Engineer: The target is the HicB-like antitoxin domain protein from Pseudomonadota: MFLYIAIHKDAETGYGVTVPSLPGCFSYGNTLNQAIEEVKQAILFHIEGMLEDGKEPETNQPALETLITNPDYAGAQWFGIEVNIDHLTFKPERFNVSWPKYILNKVDTYVSQTHDTRSNFLAKAALERINRTEQNVGIAK

The starting nanobody, numbered sequentially along its chain, is: EVQLVESGGGLVQTGDSLRLSCAASGSIFDIDLIAWFRQAPGKQRELVARVLKDIPPVYADFAKVRFTISRDTAKQTVYLQMSSLRPEDTAVYYCAVLEDPRLYWGQGTQVTVSS

This is the structural model for those sequences.
């Protein structure tokens, strides 16, 4: 995944990095190289958090000329970076399942009442179950 | 110009808990991105935790189990709850907010964990 990054040097504290295509994604480094390394990890964490919340990241970048001329980014140094997101399969995949109709009817009734979708509800429920199971068995880092 | 005030630091013993607070000038809840960073003596400033609107909090590996970031809407304050503190957690802790594309930092609060 290719992204533009904006780097602002703070005269006393180092380098702040933001990602125009991922609003709220940022990193900090005491050196330029550290700030660039840290933003790659920050981008992965940001995208993973979006996917867990059922959101897809913007994959298209604004034109660099548009970014450079935007006065909100005045004083920024601009870089293009590549981040490997292959382990974060965020494009939808279709697959077939066989479920008891009774269970599927309960899901469909619930998502209709809560203004959700079958696909989004099931994906979130699966992630919540996985996270609870890992916490309960004490999977430590 | 955003001004941030951290509080709740101090000297504690290994195994203690501590809660840091961060308040912004104006309304902190108009800013949907808030983070905690820390800087130990002779080390680089590193992310501890961050909160984004509508996205689950992100934690550094050392913080995932022991630290919790939270918000109190009534007090317009963001917290970092730290438990099972270790001497390695000794650092100046900074609150930061992103007002895109710029980060704004507080002055920091010192946390010292004695063995």
């Amino acid at each position: 995944m290719f992204l533009y990054i904006a780097i602002h040097k703070d005269a006393e504290t180092g380098y702040g990095v933001t990602v125009p295509s991922l609003p709220g994604c940022f990193s900090y480094g005491n050196t330029l190289n550290q700030a660039i390394e840290e933003v790659k990890q920050a981008i992965l964490f940001h995208i993973e958090g979006m996917l867990e919340d059922g959101k897809e990241p913007e994959t298209n970048q604004p034109a660099l000329e548009t970014l450079i001329t935007n006065p909100d980014y005045a004083g920024a140094q601009w870089f293009g970076i590549e981040v490997n997101i292959d382990h974060l399969t965020f494009k939808p995949e279709r697959f077939n399942v066989s479920w008891p109709k009774y269970i599927l009817n309960k899901v469909d009734t619930y998502v209709s009442q809560t203004h959700d979708t079958r696909s989004n509800f099931l994906a979130k429920a699966a992630l919540e179950r996985i996270n609870r199971t890992e916490q309960n068995v004490g999977i430590a880092k | 110009e955003v001004q941030l005030v951290e509080s709740g630091g101090g000297l504690v013993q290994t195994g203690d808990s501590l809660r840091l607070s961060c308040a912004a000038s104006g309304s902190i809840f108009d800013i949907d991105l808030i983070a905690w960073f820390r800087q130990a003596p002779g080390k680089q400033r590193e992310l501890v935790a961050r909160v984004l609107k509508d996205i689950p909090p992100v934690y550094a590996d050392f913080a995932k189990v022991r630290f919790t970031i939270s918000r109190d809407t009534a007090k317009q304050t963001v917290y970092l709850q730290m438990s099972s503190l270790r001497p390695e957690d000794t650092a100046v802790y900074y609150c930061a907010v992103l007002e895109d594309p710029r980060l704004y930092w507080g002055q920091g609060t010192q946390v010292t964990v004695s063995s």

What does the site look like?

Analyst: Target strands present Thr18, Phe26 and Tyr28, beside a loop holding Gly24. A helix carries Phe45, His46, Gly49 and Met50, and another loop supplies Asp72 and Tyr73. The starting nanobody has no reliable placement on the target. All structures and binding effects here are computed, not measured, and may be mistaken.

Engineer: What do R50K in CDR2 and L98K in CDR3 do?

Analyst: The design ranks lower, so the start remains the current lead. One mutation keeps a positive charge and the other adds one, but neither design has a dependable pose to explain the drop.

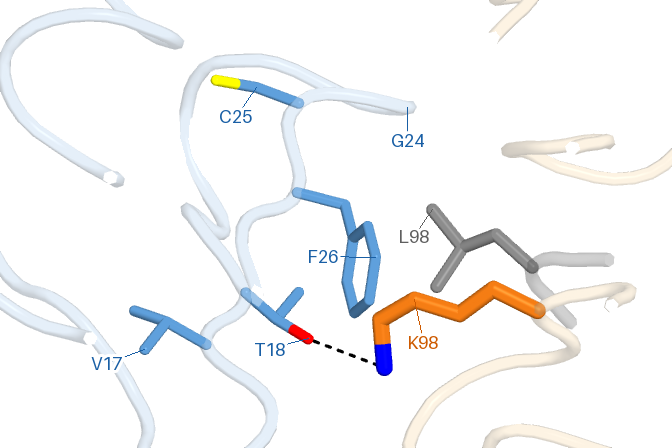
L98K is shown near target Thr18, Gly24 and Phe26, with the old side chain gray, the new one orange and target residues blue. These views use one predicted model apiece and draw its polar contacts as dashes; only those that persist from model to model count as bonds in the text.

Engineer: And I31D with L33A, both in CDR1?

Analyst: This is a better predicted binder and becomes the current lead. A defined pose appears, with binder Ala33 against target Gly24 and Phe26, while binder Asp31 makes no lasting contact. The smaller alanine may let the surfaces meet, though neither mutation is tested alone.

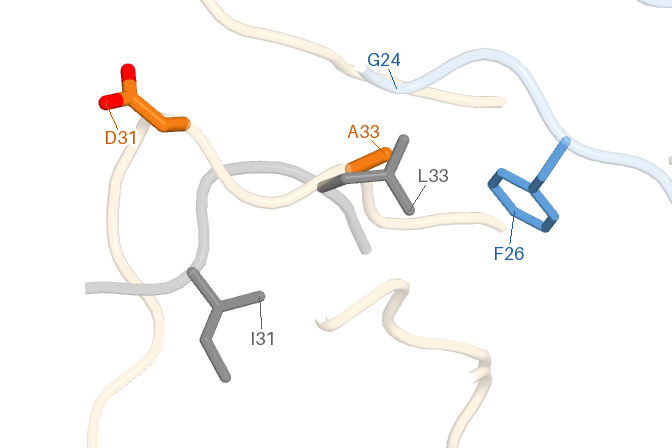
L33A and I31D are shown with target Gly24 and Phe26.

Engineer: What about Y59S in CDR2?

Analyst: It ranks about level and is not kept. Binder Tyr59 only grazes target Phe45 and serine has no stable contact, so the position probably contributes little.

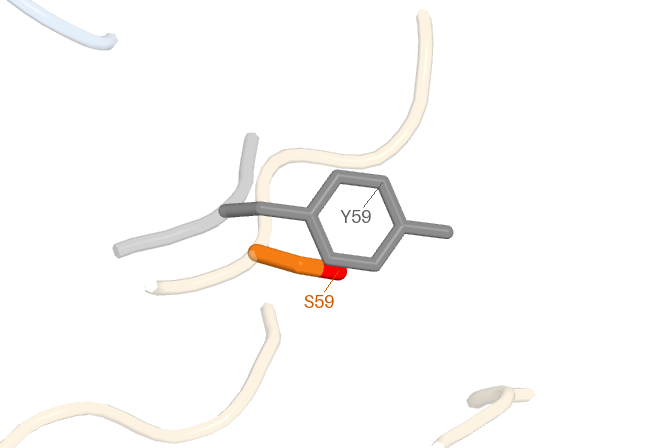
Y59S is shown, with no target residue near enough to draw.

Engineer: How do A35F in CDR1 and V58K in CDR2 fare?

Analyst: Predicted binding is essentially unchanged, and the current lead stays. Before and after, binder position 35 rests on target Phe26 and position 58 on target Phe45. Lysine's hydrocarbon stem may stand in for valine.

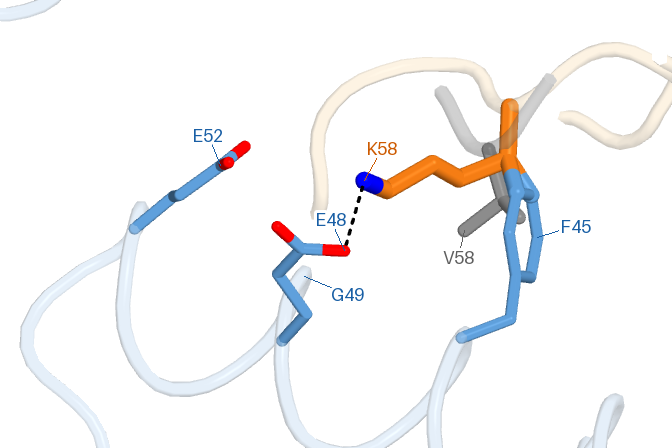
V58K is shown with target Phe45, Glu48, Gly49 and Glu52.

Engineer: What does V58Y do?

Analyst: It is predicted to strengthen binding and is carried forward. Like valine, tyrosine lies against target Phe45, and its ring may suit that aromatic partner better. Binder Asp54 gains a salt bridge to target Lys55, though it also nears the like-charged target Asp53. Binder Arg45 gains a backbone hydrogen bond to target Asn30, while binder Arg50 loses its hydrogen bond to target His46.

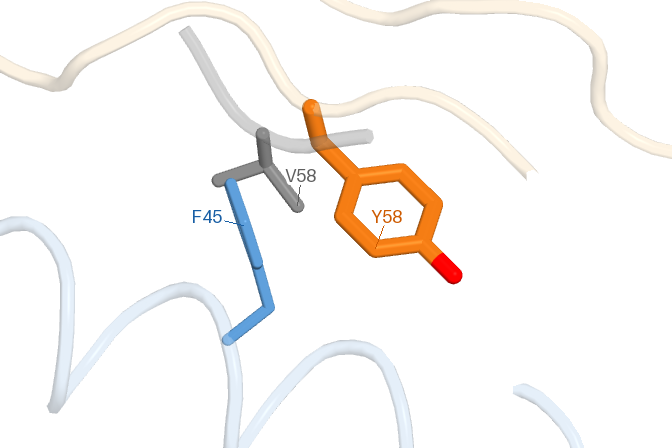
V58Y is shown beside target Phe45.

Engineer: And D54E with P57Y in CDR2?

Analyst: That step ranks far lower and is dropped. Binder Tyr57 hydrogen-bonds to the target Gly24 backbone and meets target His46, whereas proline only brushed target Phe45. But binder Glu54 loses the salt bridge to target Lys55, and the bond to target Asn30 goes too. These losses may outweigh the gains.

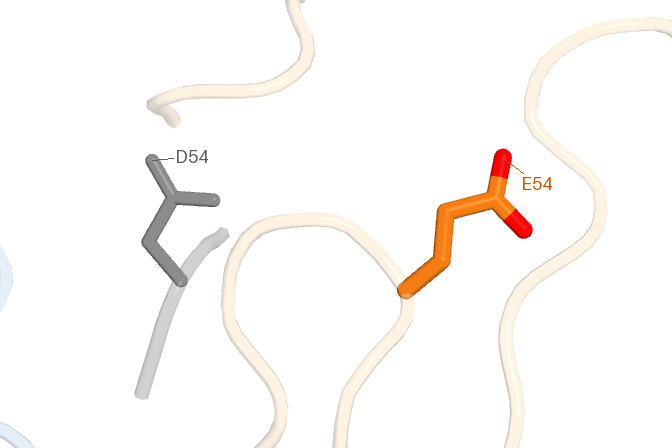
D54E is shown with the old binder overlaid on the new pose and no target residue near enough to draw.

Engineer: What happens with R50Y and Y58L?

Analyst: They give a poorer predicted binder and are set aside. Binder Arg50 sits against target Phe26, whereas tyrosine only skims nearby target residues such as Ala42 and His46. Binder Leu58 still reaches target Phe45, but without a ring. Either mutation could be responsible.

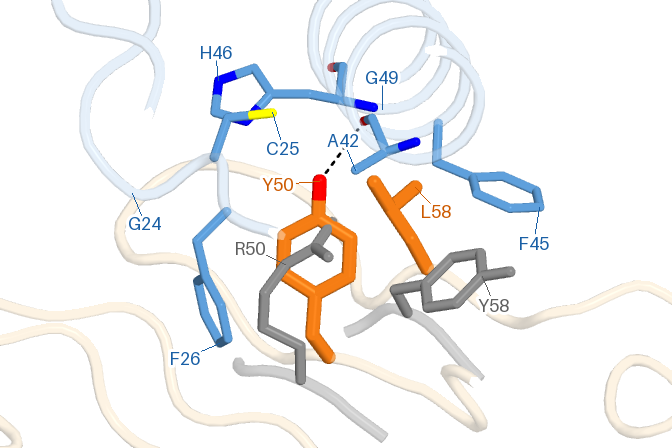
R50Y and Y58L are shown with target Phe26, Ala42, Phe45 and His46.

Engineer: How about A35I with L103Q in CDR3?

Analyst: The pair is predicted to weaken binding sharply, so the current lead holds. Binder Ile35 meets target Phe26 more fully than alanine did. However, binder Leu103 nestles against target Phe26 and Tyr28, and polar glutamine makes only glancing contacts. Binder Phe37 also loses target Phe26, suggesting a disrupted hydrophobic cluster.

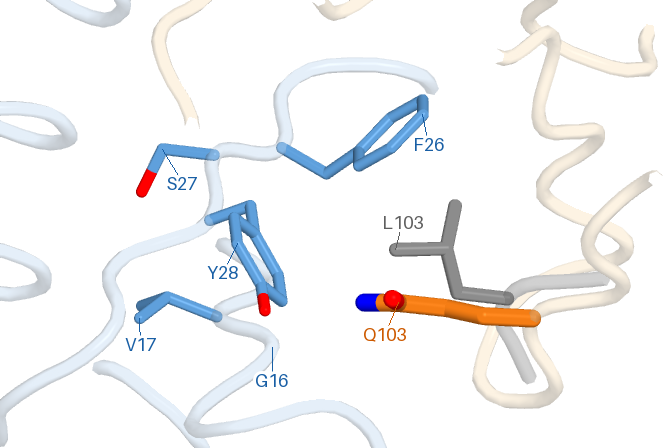
L103Q is shown with target Gly16, Phe26 and Tyr28.

Engineer: What of L52V in CDR2 and P101E in CDR3?

Analyst: This step ranks far higher and becomes the current lead. Binder position 52 stays on target Gly24. Binder Glu101 keeps proline's contacts with target Asp72 and Tyr73, while target His8 passes to binder Arg102, and binder Ala35 settles onto target Phe26. The loops may seat better, but these shifts do not clearly explain so large a gain.

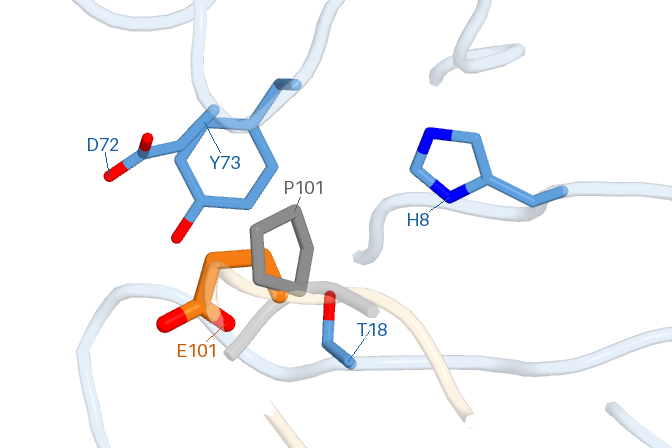
P101E is shown with target His8, Thr18, Asp72 and Tyr73.

Engineer: And R50L with I55E in CDR2?

Analyst: The result is a much poorer predicted binder, with no trustworthy pose, and is discarded. In the current lead, binder Ile55 covers target Phe45, His46, Gly49 and Met50. A charge probably suits that largely nonpolar patch badly, though removing binder Arg50 from target Phe26 may also matter.

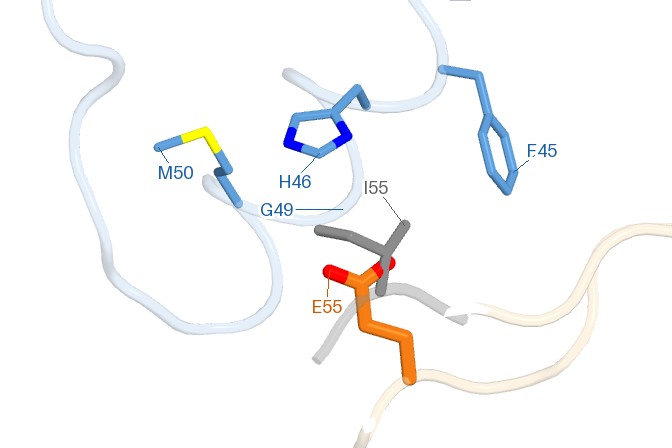
I55E is shown with target Phe45, His46, Gly49 and Met50.

Engineer: What do I55V and L98F give?

Analyst: They rank far lower and are not kept, again leaving the pose uncertain. Valine shortens the side chain facing the target helix, while phenylalanine adds bulk where binder Leu98 fits against target Thr18, Gly24 and Phe26. Both remain hydrophobic, so shape probably matters at one or both positions.

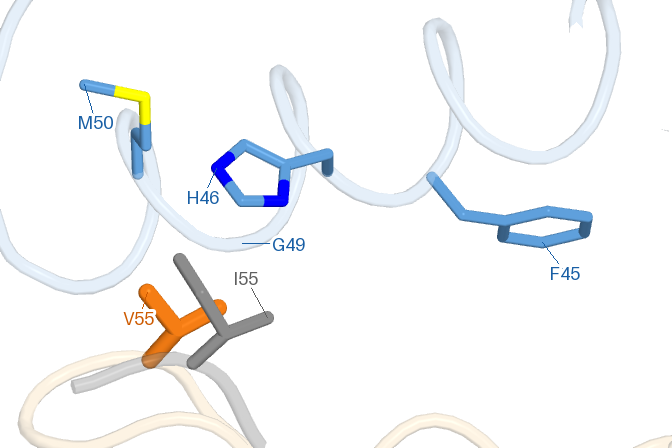
I55V is shown with target Phe45, His46, Gly49 and Met50.

Engineer: How do Y58W and E101Y compare?

Analyst: They are predicted to weaken binding, leaving the current lead in place. Binder Trp58 stays on target Phe45. Binder Tyr101 adds contacts with target His8 and Thr18, plus hydrogen bonds to the backbone of target Asp72, Tyr73 and Ala74. These richer contacts do not explain the decline.

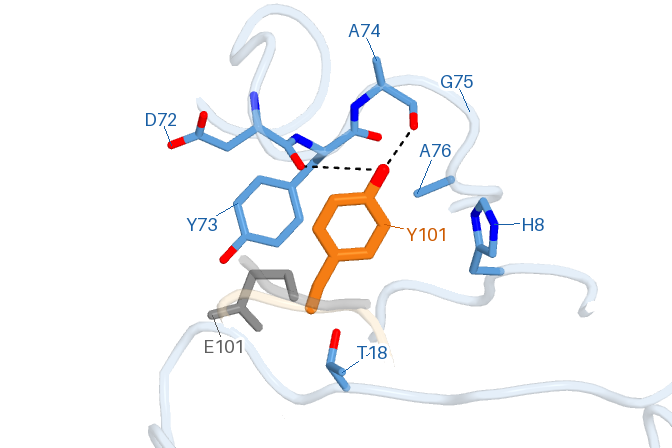
E101Y is shown with target His8, Thr18, Asp72, Tyr73 and Ala74.

Engineer: And I55M with L103F?

Analyst: That design ranks far lower and is dropped. Binder Met55 keeps target His46, Gly49 and Met50 but loses Phe45. Binder Phe103 keeps target Phe26 but trades Tyr28 for Gly16. Each gives up an aromatic partner, which may account for the cost.

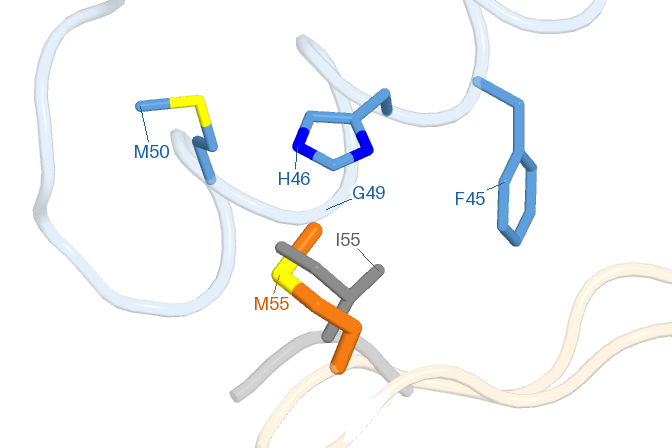
I55M is shown with target Phe45, His46, Gly49 and Met50.

Engineer: What does P57T do?

Analyst: It makes a better predicted binder and joins the current lead. Both proline and threonine only brush target Phe45, so the effect is probably indirect, perhaps through a freer backbone. Binder Gln44 and Arg45 gain contacts with target Gln34, and binder Arg50 reaches target Ala42, while binder Ile55 leaves target Gly49 and Met50.

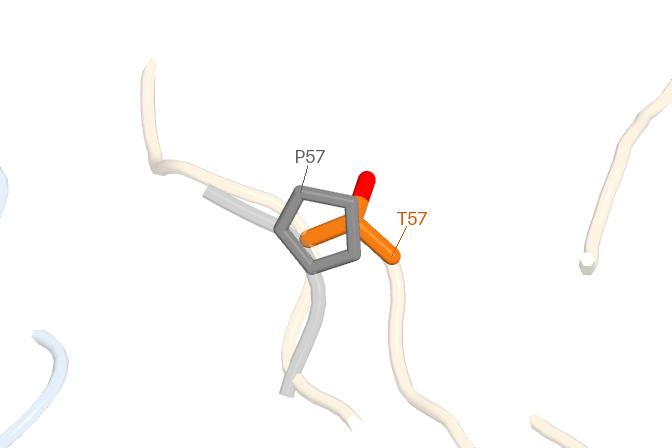
P57T is shown, with no target residue near enough to draw.

Engineer: What about V52N with Y58V?

Analyst: Predicted binding weakens greatly, and neither is kept. Polar Asn52 in the binder scarcely reaches target Gly24, where valine sat closely. Binder Val58 still meets target Phe45 but reverses an earlier favorable mutation, and binder Ile55 loses that ring. Both changes may contribute.

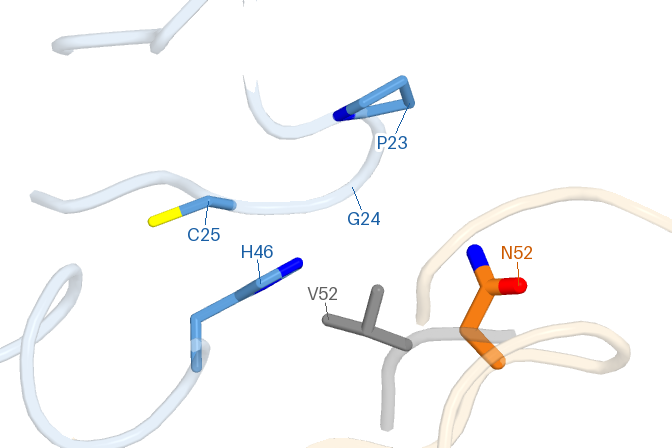
V52N is shown with target Pro23, Gly24, Cys25 and His46.

Engineer: And L103F alone?

Analyst: It ranks lower, so leucine stays. The new ring contacts target Gly16, Thr18 and Phe26 but again loses Tyr28, and binder Arg102 leaves target His8. Leucine seems better shaped to span both target rings.

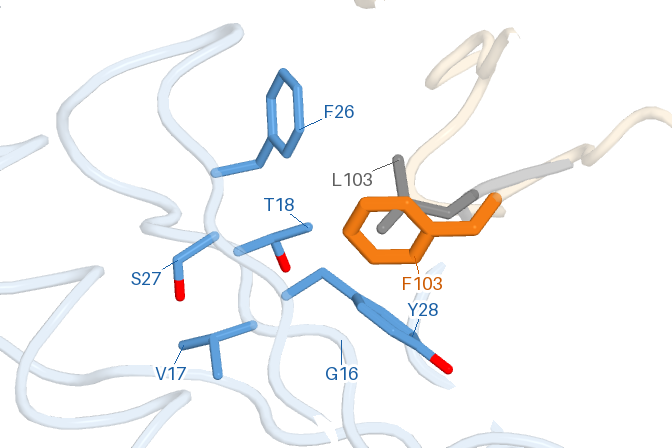
L103F is shown with target Gly16, Thr18, Phe26 and Tyr28.

Engineer: What does R50W do?

Analyst: It yields a far poorer predicted binder and is rejected. Binder Arg50 hydrogen-bonds to the target Phe26 backbone and lies against target Phe26 and Ala42. Tryptophan meets target Phe26 and Phe45 without that bond, and binder Val52 loses target Gly24. The spot appears to suit a slender, flexible hydrogen-bond donor.

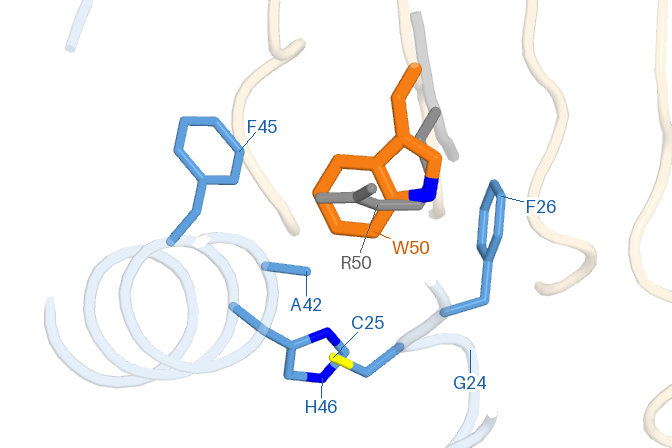
R50W is shown with target Gly24, Phe26, Ala42 and Phe45.

Engineer: Which design is best overall?

Analyst: The one carrying I31D, L33A, L52V, P57T, V58Y and P101E ranks far above the start and has a confidently modelled interface: EVQLVESGGGLVQTGDSLRLSCAASGSIFDDDAIAWFRQAPGKQRELVARVVKDIPTYYADFAKVRFTISRDTAKQTVYLQMSSLRPEDTAVYYCAVLEDERLYWGQGTQVTVSS

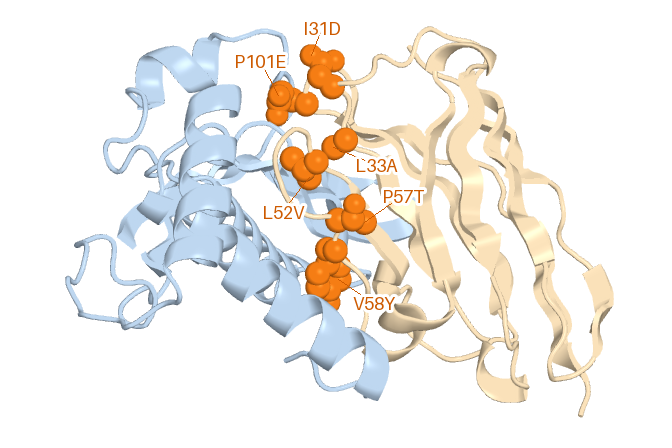
The whole complex is shown with the target pale blue, the binder pale orange and side chains that differ from the start as orange spheres.

Engineer: So what does this target want from a binder?

Analyst: The predictions favor closely fitted nonpolar cover over target Gly24, Phe26 and Tyr28. The binder supplies it with small Ala33 and Ala35, aliphatic Val52, Leu98 and Leu103, and the framework rings Phe37 and Trp105. They also favor binder Arg50 bonding to the target Phe26 backbone, binder Ile55 and Tyr58 against target Phe45, and threonine over proline at binder position 57. Binder Gln44 and Arg45 engage target Asn30 and Gln34, while binder Glu101 and Arg102 meet target Tyr73 and His8.

They disfavor tryptophan at binder position 50 and phenylalanine at 103. With less certainty, since the mutations come in pairs, they also disfavor other replacements of binder Arg50, changes to Ile55 or Leu98, and polar side chains at 52 or 103. Extra bulk or more contacts alone do not ensure a better predicted binder.